A tyrosine stands out from one helix of the target, an HTH merR-type domain-containing protein from the Terrabacteria group, with two prolines and an arginine nearby. A 93-residue minibinder meets this surface with its first and third helices.

Target: MKIHVLAQKTGLNPPTIRYYEKEGLLDRRHVERRDNNYREYTEEAVEHLLLIKRVQAAGFTIREIKVILKEEDGNKLELSRAVEFLRKKMKEMDRRKRELEQSQSLLARMLNNKLALLEKKGTEDGNSSK

Starting binder: GGNSNIDLSTDDIKIPEEFLEFLKELTKEEFDRDAEIEVLGKTLRFVVDGKVFEIDLLKIFAKAENKDEFFMKLMQRFYNEVRKHVKEIEARQ

A model of the two together, with the target as the first chain:
Amino acid sequence: MKIHVLAQKTGLNPPTIRYYEKEGLLDRRHVERRDNNYREYTEEAVEHLLLIKRVQAAGFTIREIKVILKEEDGNKLELSRAVEFLRKKMKEMDRRKRELEQSQSLLARMLNNKLALLEKKGTEDGNSSK
Amino acid sequence: GGNSNIDLSTDDIKIPEEFLEFLKELTKEEFDRDAEIEVLGKTLRFVVDGKVFEIDLLKIFAKAENKDEFFMKLMQRFYNEVRKHVKEIEARQ
């Protein structure tokens, strides 16, 4: 598929996809350069880019994403580094999730209070018309 | 965090030369235009079709949580400025 089709399927902008390619996050499973310097992207690129997008949104750097996406390297040390990065990021995400839930609960209480005040003011205006 | 590697106490923000070359390549490949790009203190200044554009790097830095996000936002702002410029020229023709 062409880059604009890939961008539409992933919700990424074409320059973003080109930047990921330049940084080495895509390989021959995802993109082939054809004659006349145009690029043909595979269906595997769609799921791969969606994974990169989600992992980057979770706060992983491009360097960290490279480490956790290295499937060919069975090196025990590099696998241990990837496990460590994943565990650390999961703990941070759990913390942010709890903080967001607490903030949402506070906002819900504030919203309910404002709605109750609006209803009371509407009732008072209707009842207090002398 | 993410932007702590950029020294804001100096007159410039350090942007790798390979990133500037990537922006020039992107402009040529996507729009068939040449871009001249330089960093002047905390401003990215670039010229396309003889028109001068400037991006406030501090505003990008303030909105980014890390170095990767900084470069992604900068690249996206640059791309959008060139795209808008090229569309305006083509609409007049």
């Amino acid at each position: 598929m062409k880059i604009h089709v890939l961008a539409q399927k992933t919700g990424l902008n074409p320059p973003t996809i080109r930047y990921y390619e330049k940084e080495g996050l895509l390989d021959r499973r995802h993109v082939e350069r054809r004659d006349n310097n145009y690029r043909e992207y595979t269906e595997e690129a769609v799921e791969h880019l969606l994974l990169i997008k989600r992992v980057q949104a979770a706060g992983f750097t491009i360097r960290e994403i490279k480490v956790i996406l290295k499937e060919e390297d069975g090196n025990k040390l590099e696998l241990s580094r990837a496990v460590e990065f994943l565990r650390k990021k999961m703990k941070e995400m759990d913390r942010r999730k709890r903080e967001l839930e607490q903030s949402q609960s506070l906002l819900a209480r504030m919203l309910n209070n404002k709605l109750a005040l609006l209803e009371k003011k509407g009732t008072e205006d209707g009842n207090s018309s002398k | 965090g993410g932007n702590s590697n950029i020294d804001l106490s100096t007159d410039d923000i350090k942007i790798p030369e390979e990133f500037l070359e990537f922006l020039k390549e992107l402009t040529k490949e996507e729009f068939d235009r040449d871009a001249e790009i330089e960093v002047l203190g905390k401003t990215l200044r670039f010229v396309v079709d003889g028109k001068v554009f400037e991006i406030d790097l501090l505003k990008i830095f303030a909105k980014a949580e890390n170095k990767d996000e900084f470069f992604m936002k900068l690249m996206q702002r640059f791309y959008n400025e060139v795209r808008k410029h090229v569309k305006e020229i083509e609409a007049r023709q």

All structures and outcomes here are computed predictions, and real binding may differ. Each mutant is compared with the baseline, the best design up to that point.

## F22W+M75K

The F22W+M75K mutant's engagement with the target likely fades sharply. In the baseline, F22 on helix 1 lies against target R18, Y19 and K22, and M75 on helix 3 against target P15. The mutant cannot be placed reliably. A bulkier ring or a charge beside the proline could be responsible, and neither is kept.

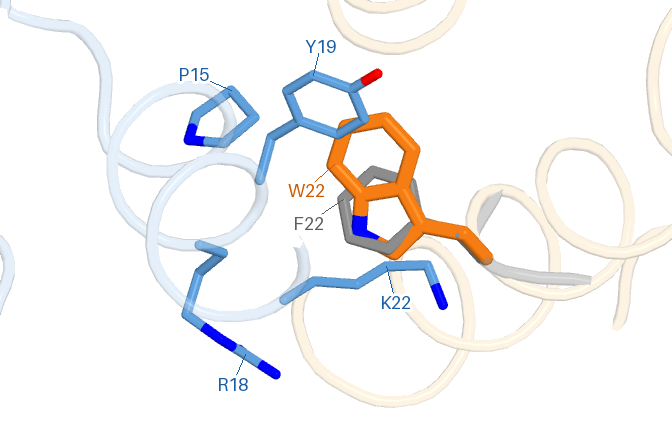
F22W overlaid on the baseline pose, with the old side chain gray, the new one orange and target P15, R18, Y19 and K22 blue. These views use one predicted model apiece and draw its polar contacts as dashes; the text goes by what most predictions agree on, which may be fewer bonds.

## Q76N

Binding-wise, the Q76N mutant is predicted to be improved. On helix 3, Q76 hydrogen-bonds to target T16, whereas N76 bonds to N13 in a target loop. The shorter amide may suit this spacing better. Q76N joins the baseline.

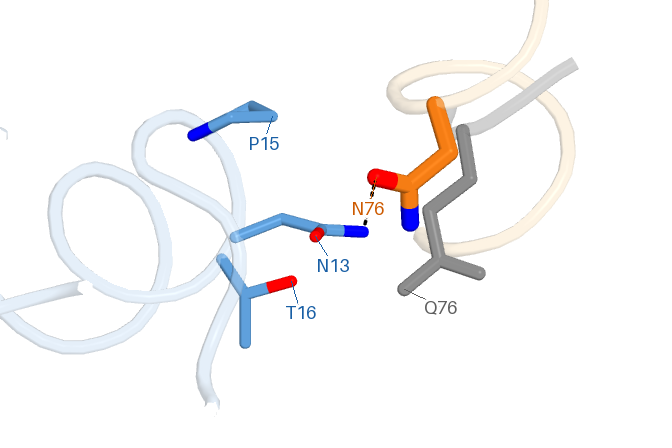
Q76N with target N13, P15 and T16.

## L26S+D68A

It would seem that L26S+D68A leaves predicted affinity much lower. L26 on helix 1 rests on target P15 and R18, while D68 on helix 3 hydrogen-bonds to the backbone of target I62. The pair removes both nonpolar surface and a hydrogen-bond acceptor, and no dependable pose emerges. The baseline stands.

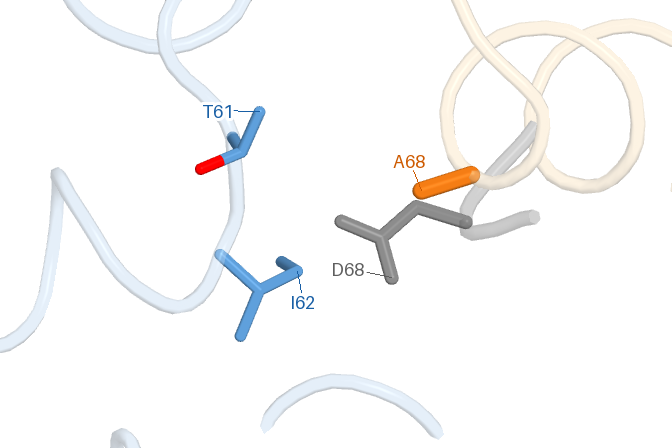
D68A with target T61 and I62.

## E29I+Y79V

With E29I+Y79V, engagement likely falls steeply. E29 on helix 1 forms salt bridges with target R18 and R39, and Y79 on helix 3 covers target P15. The mutant's placement is uncertain, but isoleucine cannot pair with arginine and valine offers proline no ring. Both are discarded.

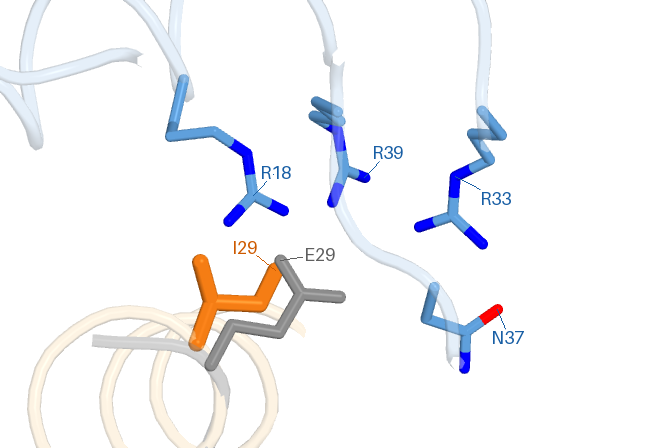
E29I overlaid on the baseline pose, with target R18, R33, N37 and R39.

## E25D+E30I

In binding terms, E25D+E30I is modelled as essentially unchanged. On helix 1, neither acid at position 25 has a steady partner. E30 grazes target I3, and I30 only grazes target H4 and P14. Binder Y79 gains contact with target P14 to no evident benefit, so the baseline stays.

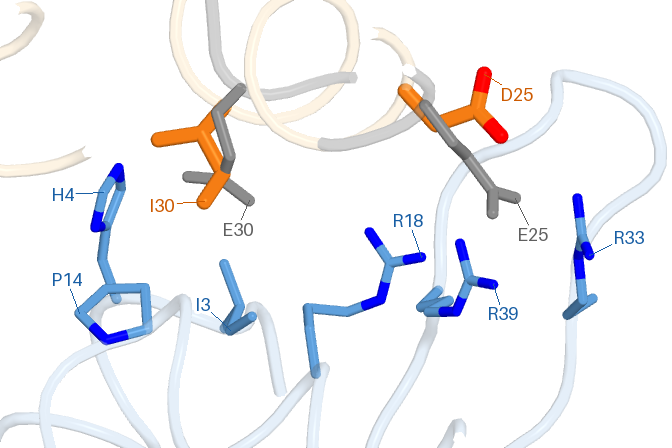
E25D+E30I with target I3, H4, P14, R18, R33 and R39.

## F22L+E25M

F22L+E25M appears to leave computed affinity far lower. No trustworthy pose results, and the pair is dropped. Since E25 has no steady target contact, the likelier cause is losing the F22 ring from target R18, Y19 and K22, though that change is not tested alone.

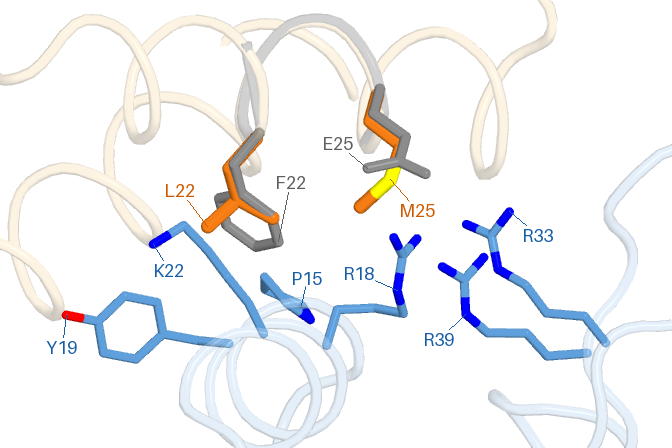
F22L+E25M overlaid on the baseline pose, with target residues including R18, Y19 and K22.

## F19I+E30F

The F19I+E30F mutant's engagement likely intensifies greatly. Where E30 only brushed target I3, F30 settles against target I3, P14 and R18. Also on helix 1, I19 retains little of F19's contact with target Y19, so the new ring at 30 is the more plausible source of the gain.

Helix 3 adjusts too. N76 trades its hydrogen bond to target N13 for packing, Y79 reaches target P14, and M72 and M75 leave target T16 and P15, respectively. Both substitutions enter the baseline.

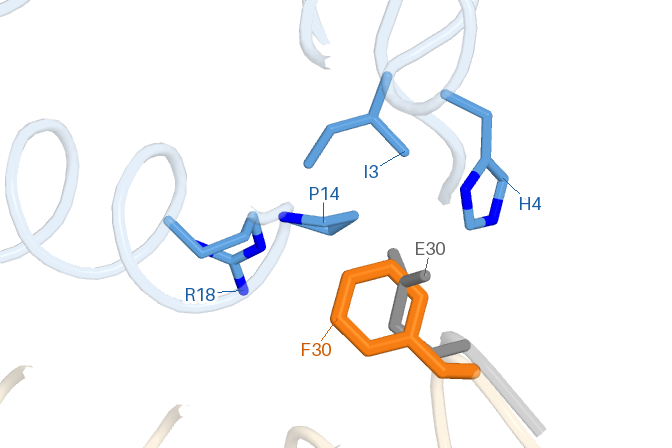
E30F with target I3, H4, P14 and R18.

## M72Q+Y79A

Binding-wise, M72Q+Y79A is predicted to be severely impaired. In the baseline, M72 nestles against target Y19, Y20 and Q56, and Y79 spans target P14 and P15. The mutant has no convincing placement and is set aside. Added polarity at 72, the missing ring at 79, or both may be the cause.

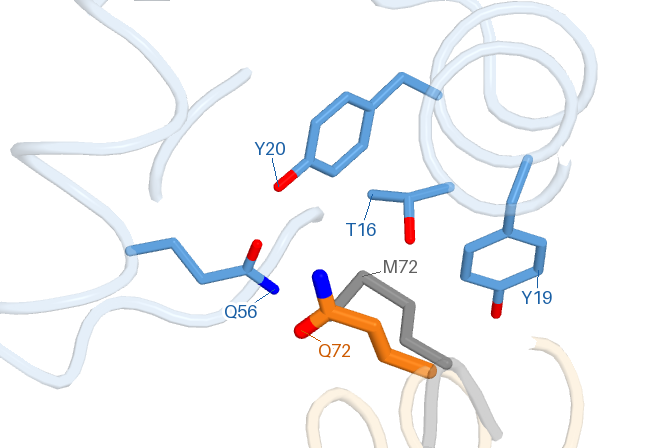
M72Q overlaid on the baseline pose, with target T16, Y19, Y20 and Q56.

## F30I+M75F

It would seem that F30I+M75F leaves expected affinity lower. I30 merely skims target H4 and P14, giving up the ring's seat on target I3, P14 and R18. F75 keeps target Y19 and adds P15, while binder M72 and N76 recover earlier contacts. These additions apparently fail to offset the lost ring, and the baseline holds.

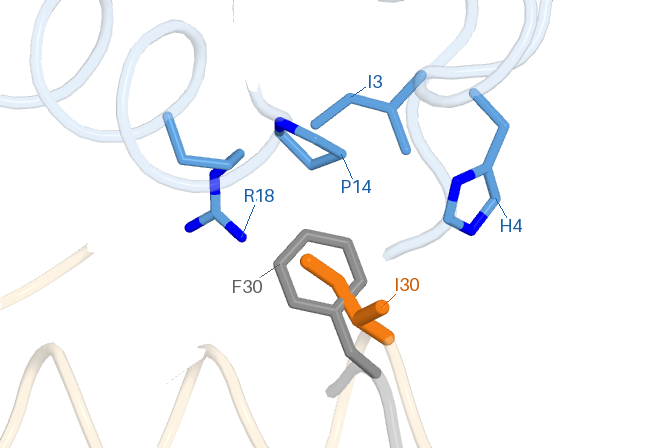
F30I with target I3, H4, P14 and R18.

## N5E+M75A

With N5E+M75A, engagement likely intensifies. Binder position 5, in a loop, has no steady target contact either way. M75 leaned on target Y19, whereas A75 just brushes target P15.

Binder D68 now lies against target Y19 and near E23 but loses its bond to the I62 backbone. N76 regains its bond to target N13, while M72 and Y79 lose target Q56 and P14, respectively. A smaller side chain may let helix 3 settle differently, though these mixed changes do not clearly explain the gain. Both substitutions are carried forward.

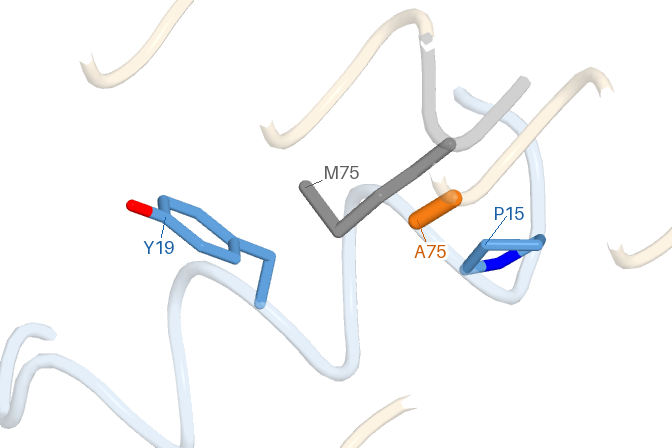
M75A with target P15 and Y19.

## E29R

In binding terms, E29R is modelled as impaired. The salt bridges to target R18 and R39 disappear, and R29 makes only glancing contact with target R18 and N37. A positive charge probably suits this arginine-rich patch poorly, so E29 stays.

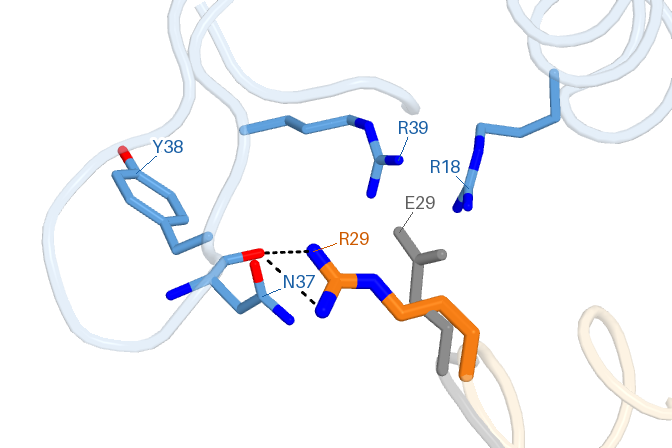
E29R with target R18, N37, Y38 and R39.

## E29F+Y79K

E29F+Y79K seems to leave predicted affinity far lower. It removes both the acid that pairs with target R18 and R39 and the ring over target P15, and yields no reliable pose. Either loss could contribute, and the baseline is retained.

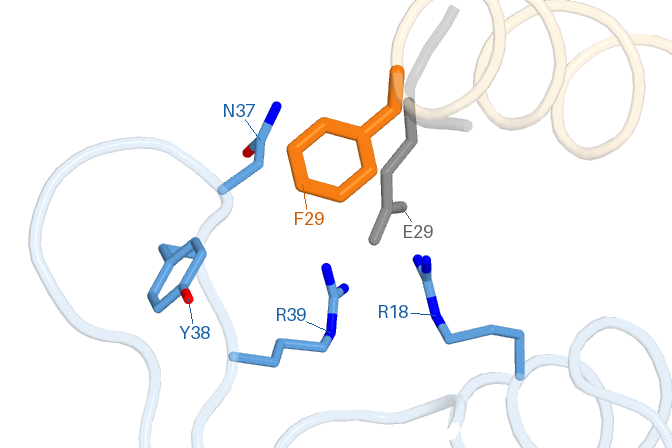
E29F overlaid on the baseline pose, with target R18, N37, Y38 and R39.

## M72A

The M72A mutant's engagement likely fades. M72 fits against target Y19 and Y20, but A72 scarcely reaches target T16 and Y19. Binder L26 also loses target P15, and N76 its bond to target N13. Alanine is presumably too short to fill this space and is not adopted.

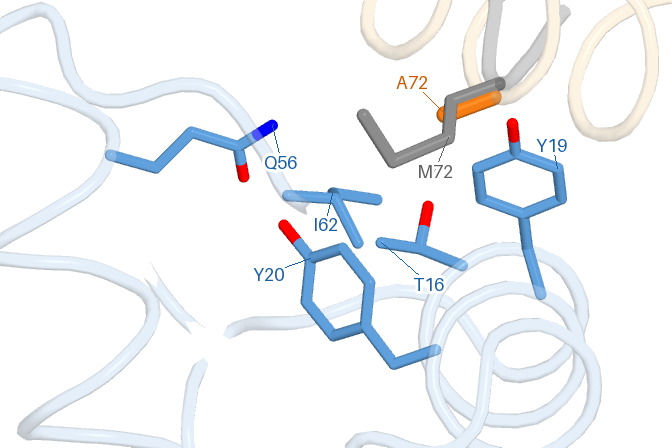
M72A with target T16, Y19, Y20, Q56 and I62.

## L40D+M72Q

Binding-wise, L40D+M72Q is expected to be about unchanged. Position 40, on binder strand 1, has no steady target contact before or after. Q72 loses target Y20 but keeps Y19 and hydrogen-bonds to Q56. Binder D68 regains its bond to target I62 as N76 loses its bond to target N13.

Glutamine's similar length may let it stand in for methionine, which suggests that Y79A drove the M72Q+Y79A result. The baseline stays as it is.

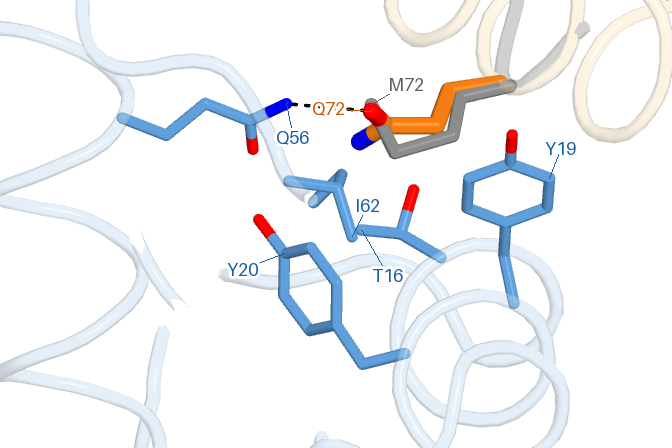
M72Q with target T16, Y19, Y20, Q56 and I62.

## D68W

It would seem that D68W leaves computed affinity much lower. D68 hydrogen-bonds to target Y19 and touches I62. W68 spreads over target T16, Y19, Y20, Q56 and I62, but lacks that bond. Binder F71 and M72 lose target Y19 and Y20, respectively, and the salt bridge to target K22 passes from binder E18 to E25. The large ring probably displaces its neighbours, and D68 is kept.

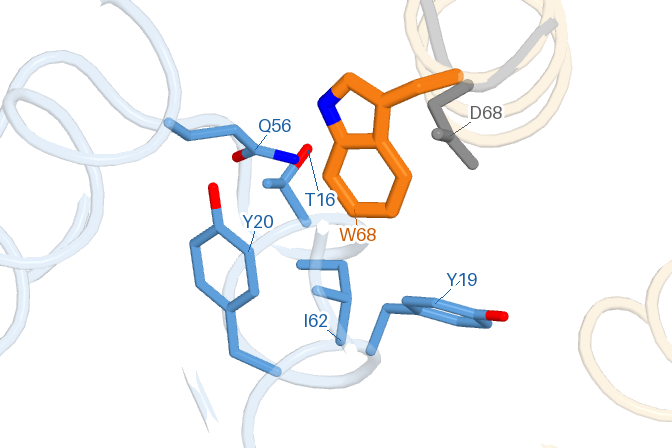
D68W with the old binder overlaid on the new pose, beside target T16, Y19, Y20, Q56 and I62.

## E18S+I37V

With E18S+I37V, engagement likely remains steady. E18 on helix 1 forms a salt bridge with target K22 but sits near target E23, while S18 hardly reaches K22. Lost attraction and relieved repulsion may cancel. Position 37, on binder strand 1, makes no steady target contact in either form. Neither substitution is kept.

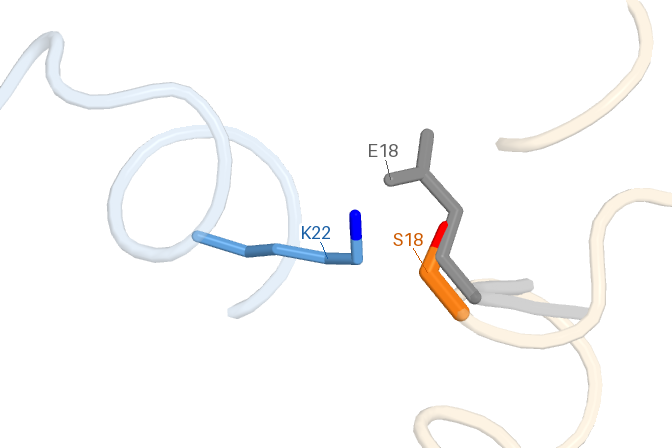
E18S with target K22.

## What this target wants

The best design is the start with N5E+F19I+E30F+M75A+Q76N. It is predicted to bind far better than the start, with a confidently modelled interface.

Final binder: GGNSEIDLSTDDIKIPEEILEFLKELTKEFFDRDAEIEVLGKTLRFVVDGKVFEIDLLKIFAKAENKDEFFMKLANRFYNEVRKHVKEIEARQ

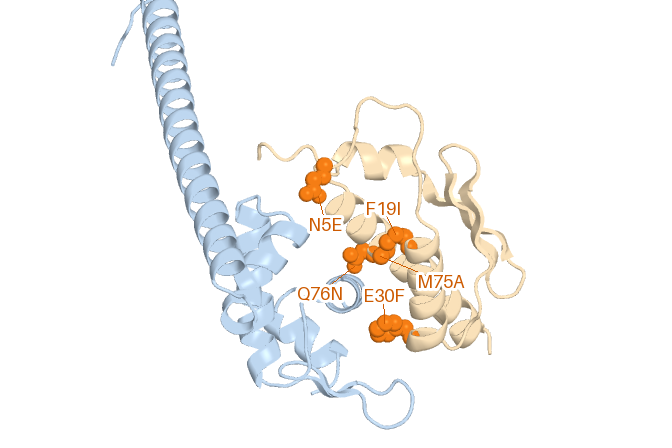
The final complex, with the target pale blue, the binder pale orange and side chains that differ from the start as orange spheres.

On binder helix 1, the predictions favor an acid at 29 for target R18 and R39, and phenylalanine at 30 against target I3, P14 and R18. They also support keeping F22 beside target Y19 and L26 over target P15.

On helix 3, they favor aspartate at 68, a long side chain such as methionine or glutamine at 72 against target Y19, alanine at 75, asparagine at 76 for target N13 and T16, and tyrosine at 79 over target P15. The preferences at 22, 26, 30, 75 and 79 are inferred from paired substitutions and are less certain.

The predictions argue against a positive charge at 29, a very short side chain at 72, and removing the rings at 22, 30 or 79. They also disfavor tryptophan at 68, which touches more of the target while its neighbours lose their hold on the target's tyrosines.